The target was the EKC/KEOPS complex subunit TPRKB-like protein from Schistocerca: MFREELDQDSGYSIVLFLVENVRNTPELRKLVISGGLECCIVKPSLIVNPFQVVVAGNKAVISMGRGKMSTRNIYTEILYNLSPTKQISQSLIKFGIDDKEDRILVCVLEKCGEKKAEEVLEKIQGDECPIDQLSKFTDVMLVKKTYKINDSECYSSNILDSVVSRISTKEIVV

The starting binder was a 114-residue nanobody: QVQLVESGGGLVQAGGSLRLSCAASGSDLSDFVMGWYRQAPGKQRELVAAITGVEITDYADSVKGRFTLSRDNAKNTVYLQMNSLKPEDTAVYYCNVVLFRGYWGQGTQVTVSS

Predicted complex (target, then binder):
């Protein structure tokens, strides 16, 4: 599992893990809605690096601490923050899972001493993958299209930097 | 099991109004983004409007200024006020949790006559 501390004042860490050959995606989606699964579940095809999700997660915990979230649920907020657009429902549809997904990236927020990520993993019927295998699932062309990264930009910069820049500046850019 | 029941549809003349309701049961959906969708005959289902748990709304361009989405979290219910209705608004209307979209109710028919 990938683990990173978020904003120092939030007290949260973010945990990311990959699962492939998922057999119970519809059940997992039901559990999220019922409150039986505390996570967000992201399409790995849109994620180039764990840091992309760290940035979105950090934005969410900062917004929560300031009472300025665009959604009421921290995990919904992370999905919204991953998107380069301010269109909330389209962002959730784009980055959230659907019933057809058998490869998922799972994002869990933990406070010190919590083991919430392991509890979430126990409810997933599939094969956990090392996080360094994320690039196998990434659809680079879809990422470029989604974040509107042109060819000249790809020539002169890292795709991760371009993606993170769009996530970080979304509220500033019209 | 989350269940969503749409109501309030009917036949109305162009320029008229209808108020749709979406009652949820089996889970408290107040923290989730709720959406209204519509499907006209022979067309794909499309998102018309969405509302967050903090009541931030988003509308399709075709309905902006005519449709107003609201929610009553105490009743676990979402409402779509549709004003200045046009024949092209004729469709079956469905509600759902935007993140989920695995359950669709029966929907409610809206028919706008010219």
């Amino acid at each position: 599992m990938f683990r990173e501390e978020l904003d120092q004042d939030s007290g949260y860490s973010i945990v990311l893990f990959l699962v492939e050959n998922v057999r119970n995606t519809p059940e997992l989606r039901k559990l999220v809605i019922s409150g039986g699964l505390e996570c967000c579940i992201v399409k790995p095809s849109l994620i180039v690096n764990p840091f992309q999700v760290v940035v979105a997660g950090n934005k969410a915990v900062i917004s929560m601490g300031r009472g300025k979230m665009s959604t009421r649920n921290i995990y919904t907020e992370i999905l919204y923050n991953l998107s380069p657009t301010k269109q909330i429902s389209q962002s959730l549809i784009k980055f959230g899972i659907d019933d057809k997904e058998d490869r998922i990236l799972v994002c869990v927020l933990e406070k010190c001493g919590e083991k919430k990520a392991e509890e979430v993993l126990e409810k997933i019927q599939g094969d956990e993958c090392p996080i360094d295998q994320l690039s196998k699932f990434t659809d680079v062309m879809l990422v470029k299209k989604t974040y509107k990264i042109n060819d000249s930009e790809c020539y002169s910069s890292n795709i991760l930097d371009s993606v993170v820049s769009r996530i970080s500046t979304k509220e500033i850019v019209v | 099991q989350v269940q969503l029941v749409e109501s309030g549809g009917g036949l109305v003349q162009a320029g008229g109004s209808l108020r749709l309701s979406c009652a949820a049961s089996g889970s408290d959906l107040s923290d989730f983004v709720m959406g209204w969708y519509r499907q006209a005959p022979g067309k794909q289902r499309e998102l018309v409007a969405a509302i967050t748990g903090v009541e931030i709304t988003d509308y399709a361009d075709s309905v902006k200024g005519r449709f107003t989405l609201s929610r009553d979290n105490a009743k676990n219910t979402v409402y779509l006020q549709m004003n200045s209705l046009k024949p092209e608004d004729t469709a079956v209307y469905y509600c759902n949790v935007v993140l989920f979209r695995g359950y669709w109710g029966q929907g409610t028919q809206v028919t706008v006559s010219s």

The site comprised a helical stretch of the target around R29–S34, a loop at S70–N73, and the segment K86–D99, which presented the hydrophobic I88, L92 and I93. Numbering is sequential along each chain and follows no antibody scheme. No binder was made or assayed, and all structures and binding effects are computed predictions. Each variant was built on and compared with the current lead, initially the starting design.

The first variant, S30L, altered a CDR1 serine that only grazed target R72. It was predicted to be strongly deleterious. No reliable binding pose emerged, and the serine's marginal contact did not explain the loss.

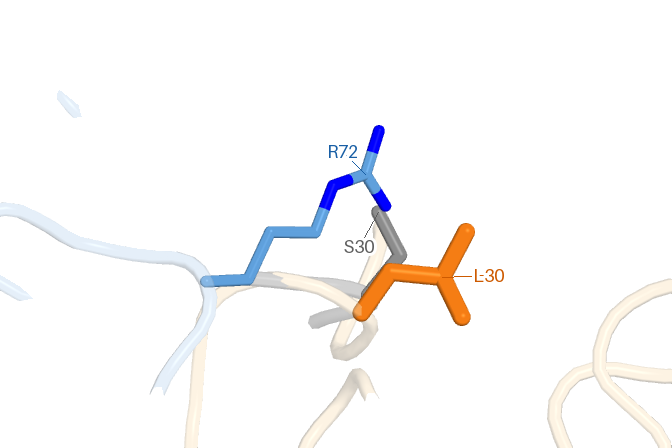
Binder S30L beside target R72, with the old side chain gray, the new one orange and target residues blue. In every panel, a dashed line is a polar contact in that particular model; the text follows the consensus of the predictions, so the two can differ.

G53R+Y103P replaced a CDR2 glycine at the edge of target R72 and a CDR3 tyrosine that packed against and hydrogen-bonded to target K30. The pair was predicted to be highly deleterious, with no dependable pose. Arginine may have been crowded and repelled by R72, while proline removed the tyrosine's hydrogen-bonding group and could have constrained the backbone.

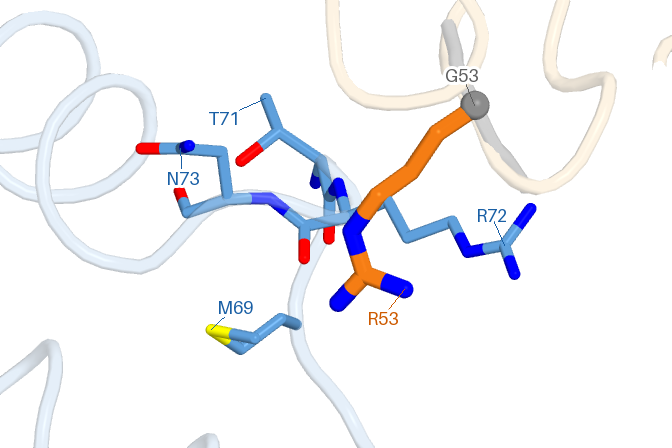
G53R laid onto the earlier design's pose, with target M69, T71, R72 and N73.

In V33A+F100M, the original CDR1 valine lay against target I88 and L92, and the CDR3 phenylalanine against target R29, K30 and I33. A large deleterious effect was predicted. The complex could not be modelled with confidence, plausibly because a shorter side chain and the loss of a flat ring weakened hydrophobic packing on both sides of the site.

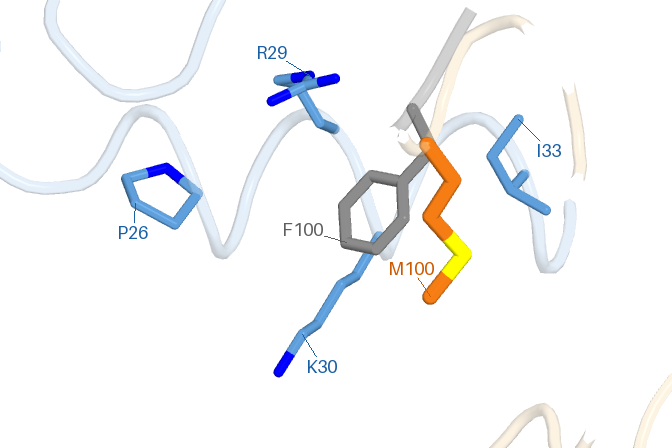
F100M with target P26, R29, K30 and I33.

D58E+L99Y changed a CDR2 aspartate that barely reached target Q87–S89 and a CDR3 leucine that packed on target L79 and L92 and made a backbone hydrogen bond to target R29. This variant was predicted to be beneficial and became the current lead. Binder E58 packed on target Q87 and I88 and hydrogen-bonded to the I88 and S89 backbone and the S89 side chain, suggesting that the extra methylene brought its carboxylate within reach. Binder Y99 packed on target V32 and L79 and hydrogen-bonded to the target I41 backbone. Elsewhere, binder L47 gained contact with target I93, while CDR2 lost contacts with target S70. Neither substitution could be credited alone.

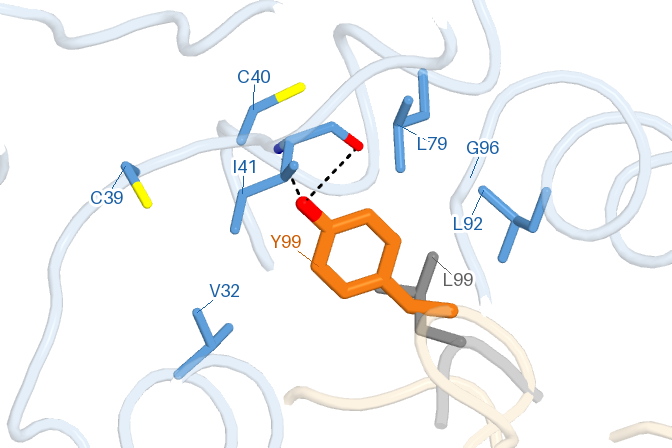
L99Y with target V32, C39, C40, I41, L79, L92 and G96.

L29Y+I56M involved a CDR1 leucine in light contact with target I33 and a CDR2 isoleucine packed on target I88. The prediction was deleterious. Binder Y29 packed on I33, but M56 only brushed target S70 and I88, and contacts with target V32 and S34 were lost elsewhere. Flexible methionine may have fitted I88 less well than branched isoleucine, or the tyrosine may have displaced CDR1.

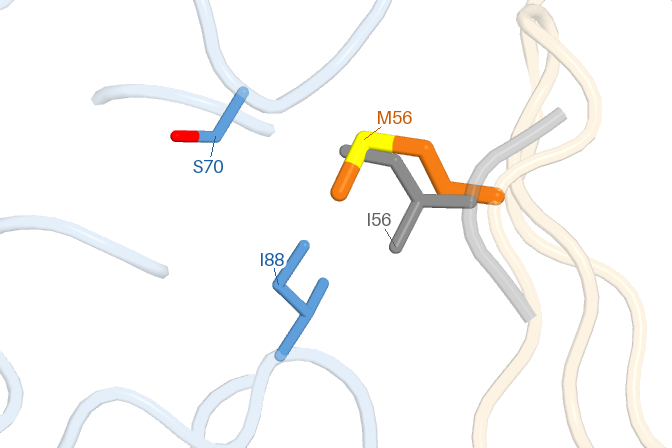
I56M with target S70 and I88.

S27D+E58M+F100W affected the binder's serine hydrogen bond to the target I33 backbone, its glutamate network at target Q87–S89, and the phenylalanine now seated among target R29, V32, I41 and I97. Together they were predicted to be severely deleterious, and no credible pose remained. Methionine could not reproduce the carboxylate's hydrogen bonds, and tryptophan may have been too large, although the individual effects were unresolved.

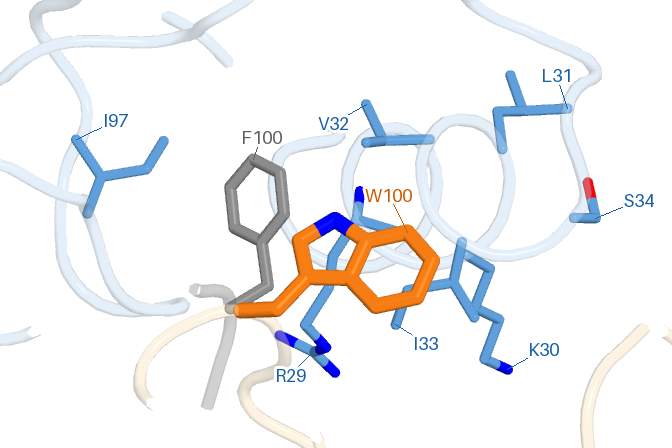
F100W laid onto the earlier design's pose, with target R29–S34 and I97.

D31Q+Y103R exchanged an aspartate that formed a salt bridge with target R72 and a tyrosine that by now only skimmed target R29 and D99. This combination was predicted to be strongly deleterious and gave no reliable pose. It removed a favorable charge pair and added positive charge near target R29 and K30, either of which could have contributed.

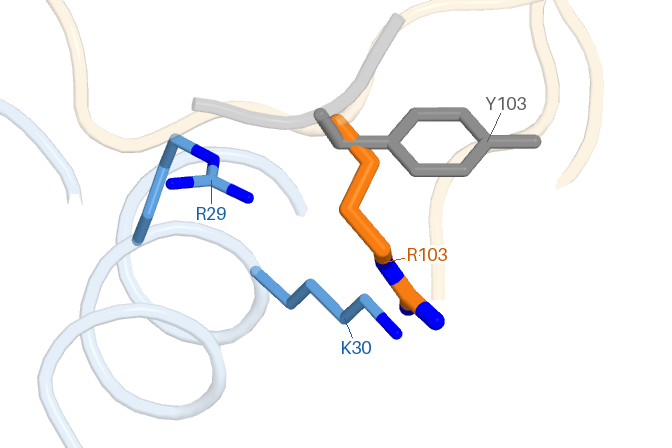
Y103R laid onto the earlier design's pose, with target R29 and K30.

In F32L+I56W, the original phenylalanine covered target V32 and I33, and the isoleucine rested on target I88. The predicted effect was markedly deleterious. Binder L32 retained only I33, while W56 still packed on I88. Binder F100 also lost target I41 and I97 and moved against I33, suggesting that the smaller residue at 32 or the bulkier one at 56 had unsettled CDR3.

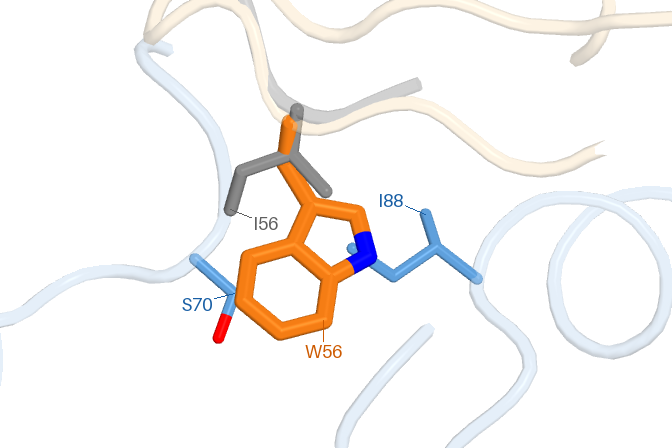
I56W with target S70 and I88.

G53R+Y99F altered the glycine beside target R72 and the tyrosine that packed on target V32 and L79 and bonded to the I41 backbone. It was predicted to be highly deleterious, leaving the pose undetermined. Phenylalanine lacked the hydrogen-bonding hydroxyl, but G53R had now appeared in two poorly scoring variants, consistent with a mismatch between arginine and this part of the target.

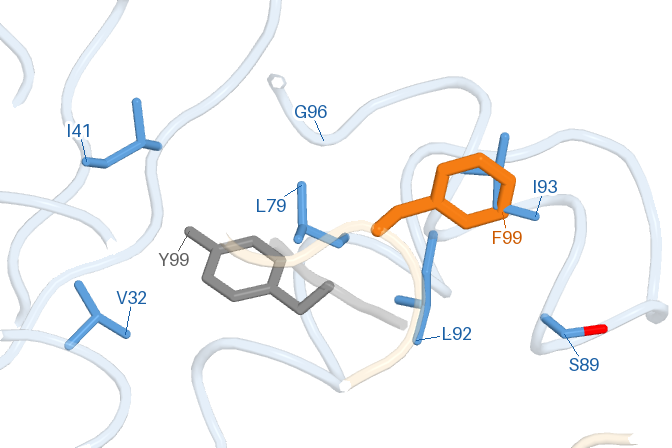
Y99F laid onto the earlier design's pose, with target V32, I41, L79, S89, L92, I93 and G96.

D31S+V54M replaced the salt-bridging aspartate and a CDR2 valine, both packed on target R72. The variant was predicted to be neutral and was not carried forward. Binder S31 kept the packing without the salt bridge, and M54 reached target T71 as well as R72. Either the charge pair mattered little or the added packing offset its loss.

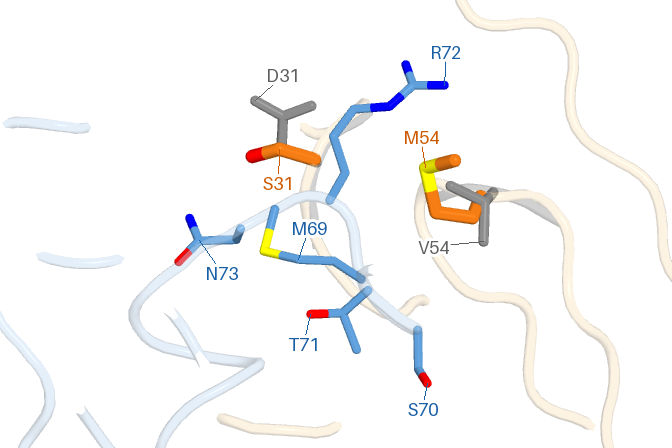
V54M and D31S with target M69–N73.

D31S+E58Y again changed the aspartate at target R72, this time with the glutamate bonded to target I88 and S89. A strongly deleterious effect was predicted, with no trustworthy pose. Because D31S had been tolerated alongside V54M, the likelier cause was E58Y, whose bulky ring would poorly replace a carboxylate accepting backbone hydrogen bonds.

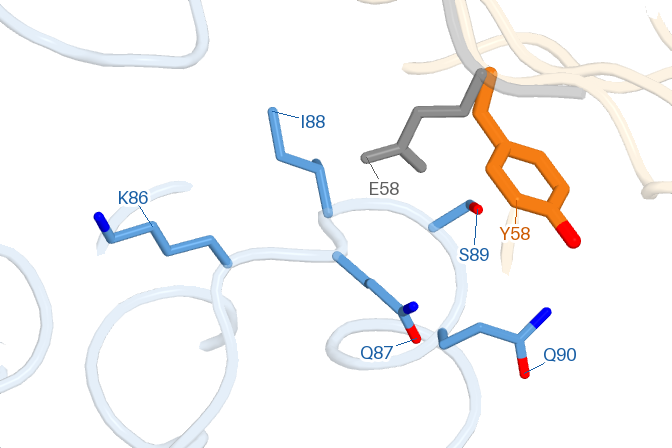
E58Y laid onto the earlier design's pose, with target K86–Q90.

L29D changed only the leucine that grazed target I33. It was predicted to be deleterious. The aspartate made no stable target contact, and binder D31 lost its packing on target R72. Since the variant with tyrosine here also fared worse, leucine may have helped shape CDR1 despite its slight direct contact.

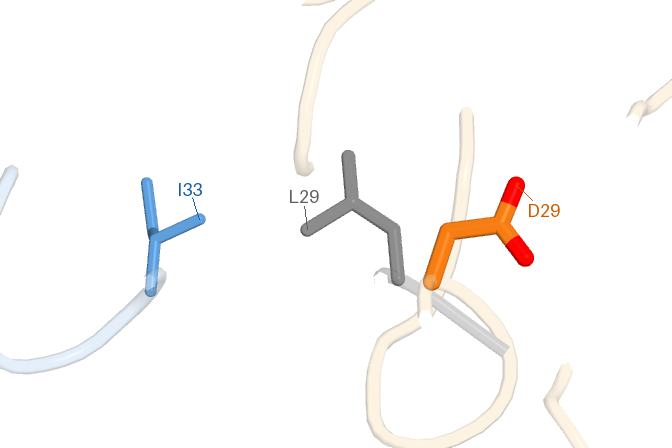
L29D with target I33.

S30L was next introduced into the lead carrying D58E+L99Y, where the serine still only brushed target R72. Here it was predicted to be beneficial, and the variant became the current lead. Binder L30 packed on R72, probably along the aliphatic part of its side chain, while D31 gave up its packing there. Binder I56 regained target S70, and Y99 reached target G96. The contrast with the first variant suggested that leucine helped only once the other substitutions had secured the pose.

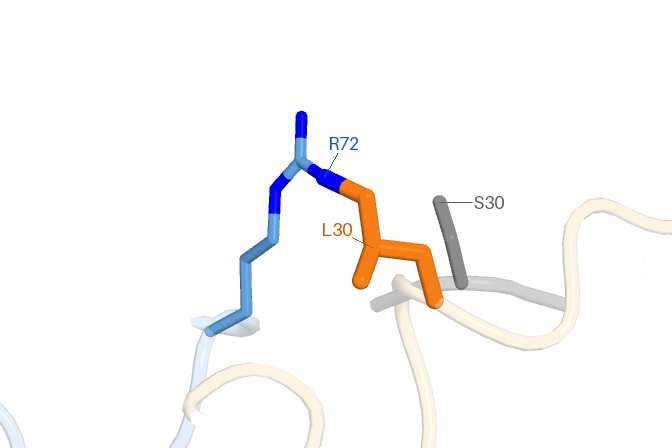
S30L with target R72.

S27H+Y103G replaced the serine that packed on target I33 and bonded to its backbone, together with the tyrosine lying loosely near target R29 and D99. The pair was predicted to be beneficial and was adopted as the current lead. Binder H27 shifted its packing and hydrogen bond to target S34. The backbones of binder G103 and G102 hydrogen-bonded to target D99 and R29, respectively, and binder F100 gained target D98. Removing the ring may have let CDR3 settle closer, although the histidine's contribution was not separated.

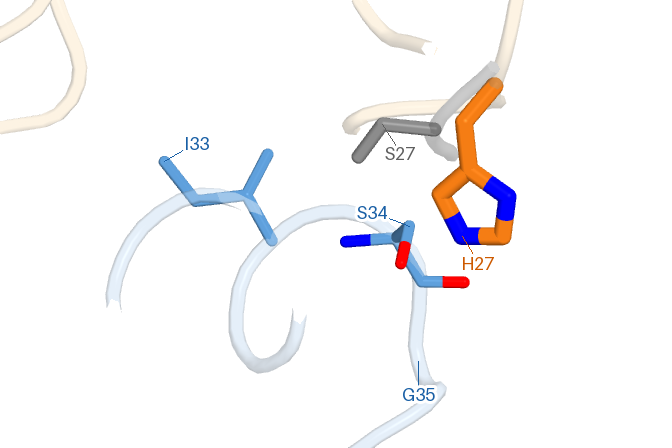
S27H with target I33, S34 and G35.

H27S+Y99E+R101Q changed the histidine at target S34, the tyrosine that bonded to the target I41 backbone and packed on L79 and G96, and an arginine that packed on target I93 and paired its backbone with I97 and D99. This variant was predicted to be beneficial and became the current lead. Binder S27 recovered its contacts with target I33. Binder E99 hydrogen-bonded to target T76 and packed on T76 and L92, while Q101 preserved the backbone pairing. The new polar partner and the reduced positive charge near target R29 may both have helped, but no substitution was isolated.

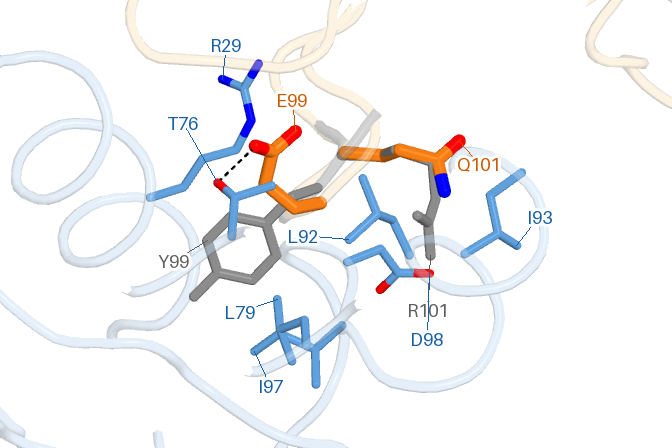
Y99E and R101Q with target R29, T76, L79, L92, I93, I97 and D98.

This last lead was the best design overall, with a confidently modelled interface and a large predicted improvement over the start. Its net substitutions were S30L+D58E+L99E+R101Q+Y103G: QVQLVESGGGLVQAGGSLRLSCAASGSDLLDFVMGWYRQAPGKQRELVAAITGVEITEYADSVKGRFTLSRDNAKNTVYLQMNSLKPEDTAVYYCNVVEFQGGWGQGTQVTVSS

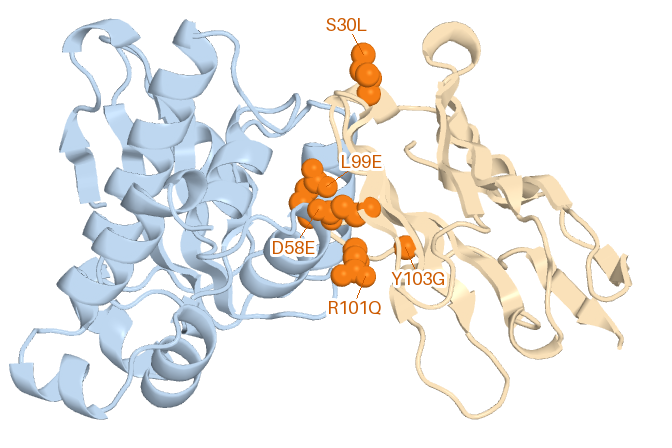
The final complex, with the target pale blue, the binder pale orange and side chains differing from the start as orange spheres.

Overall, the predictions favored a hydrophobic center, with binder F100 lodged among target L28, R29, V32, I41 and I97, binder F32 over target V32 and I33, and compact aliphatic residues at binder positions 33, 56 and 98 against target I88, L92 and I93. Around it, they favored glutamate at 58 for the target I88–S89 backbone, a side chain at 99 able both to pack and to hydrogen-bond, and close backbone contact from binder 101–103 to target R29, I97 and D99, with glutamine at 101 and glycine at 103. Target R72 accepted nonpolar packing from binder V54 and, in the improved background, L30. The predictions disfavored aspartate at binder position 29 and, on evidence from combined substitutions, arginine at 53 or 103 near the target's basic residues, loss of the carboxylate at 58, and replacement of F32, I56 or F100.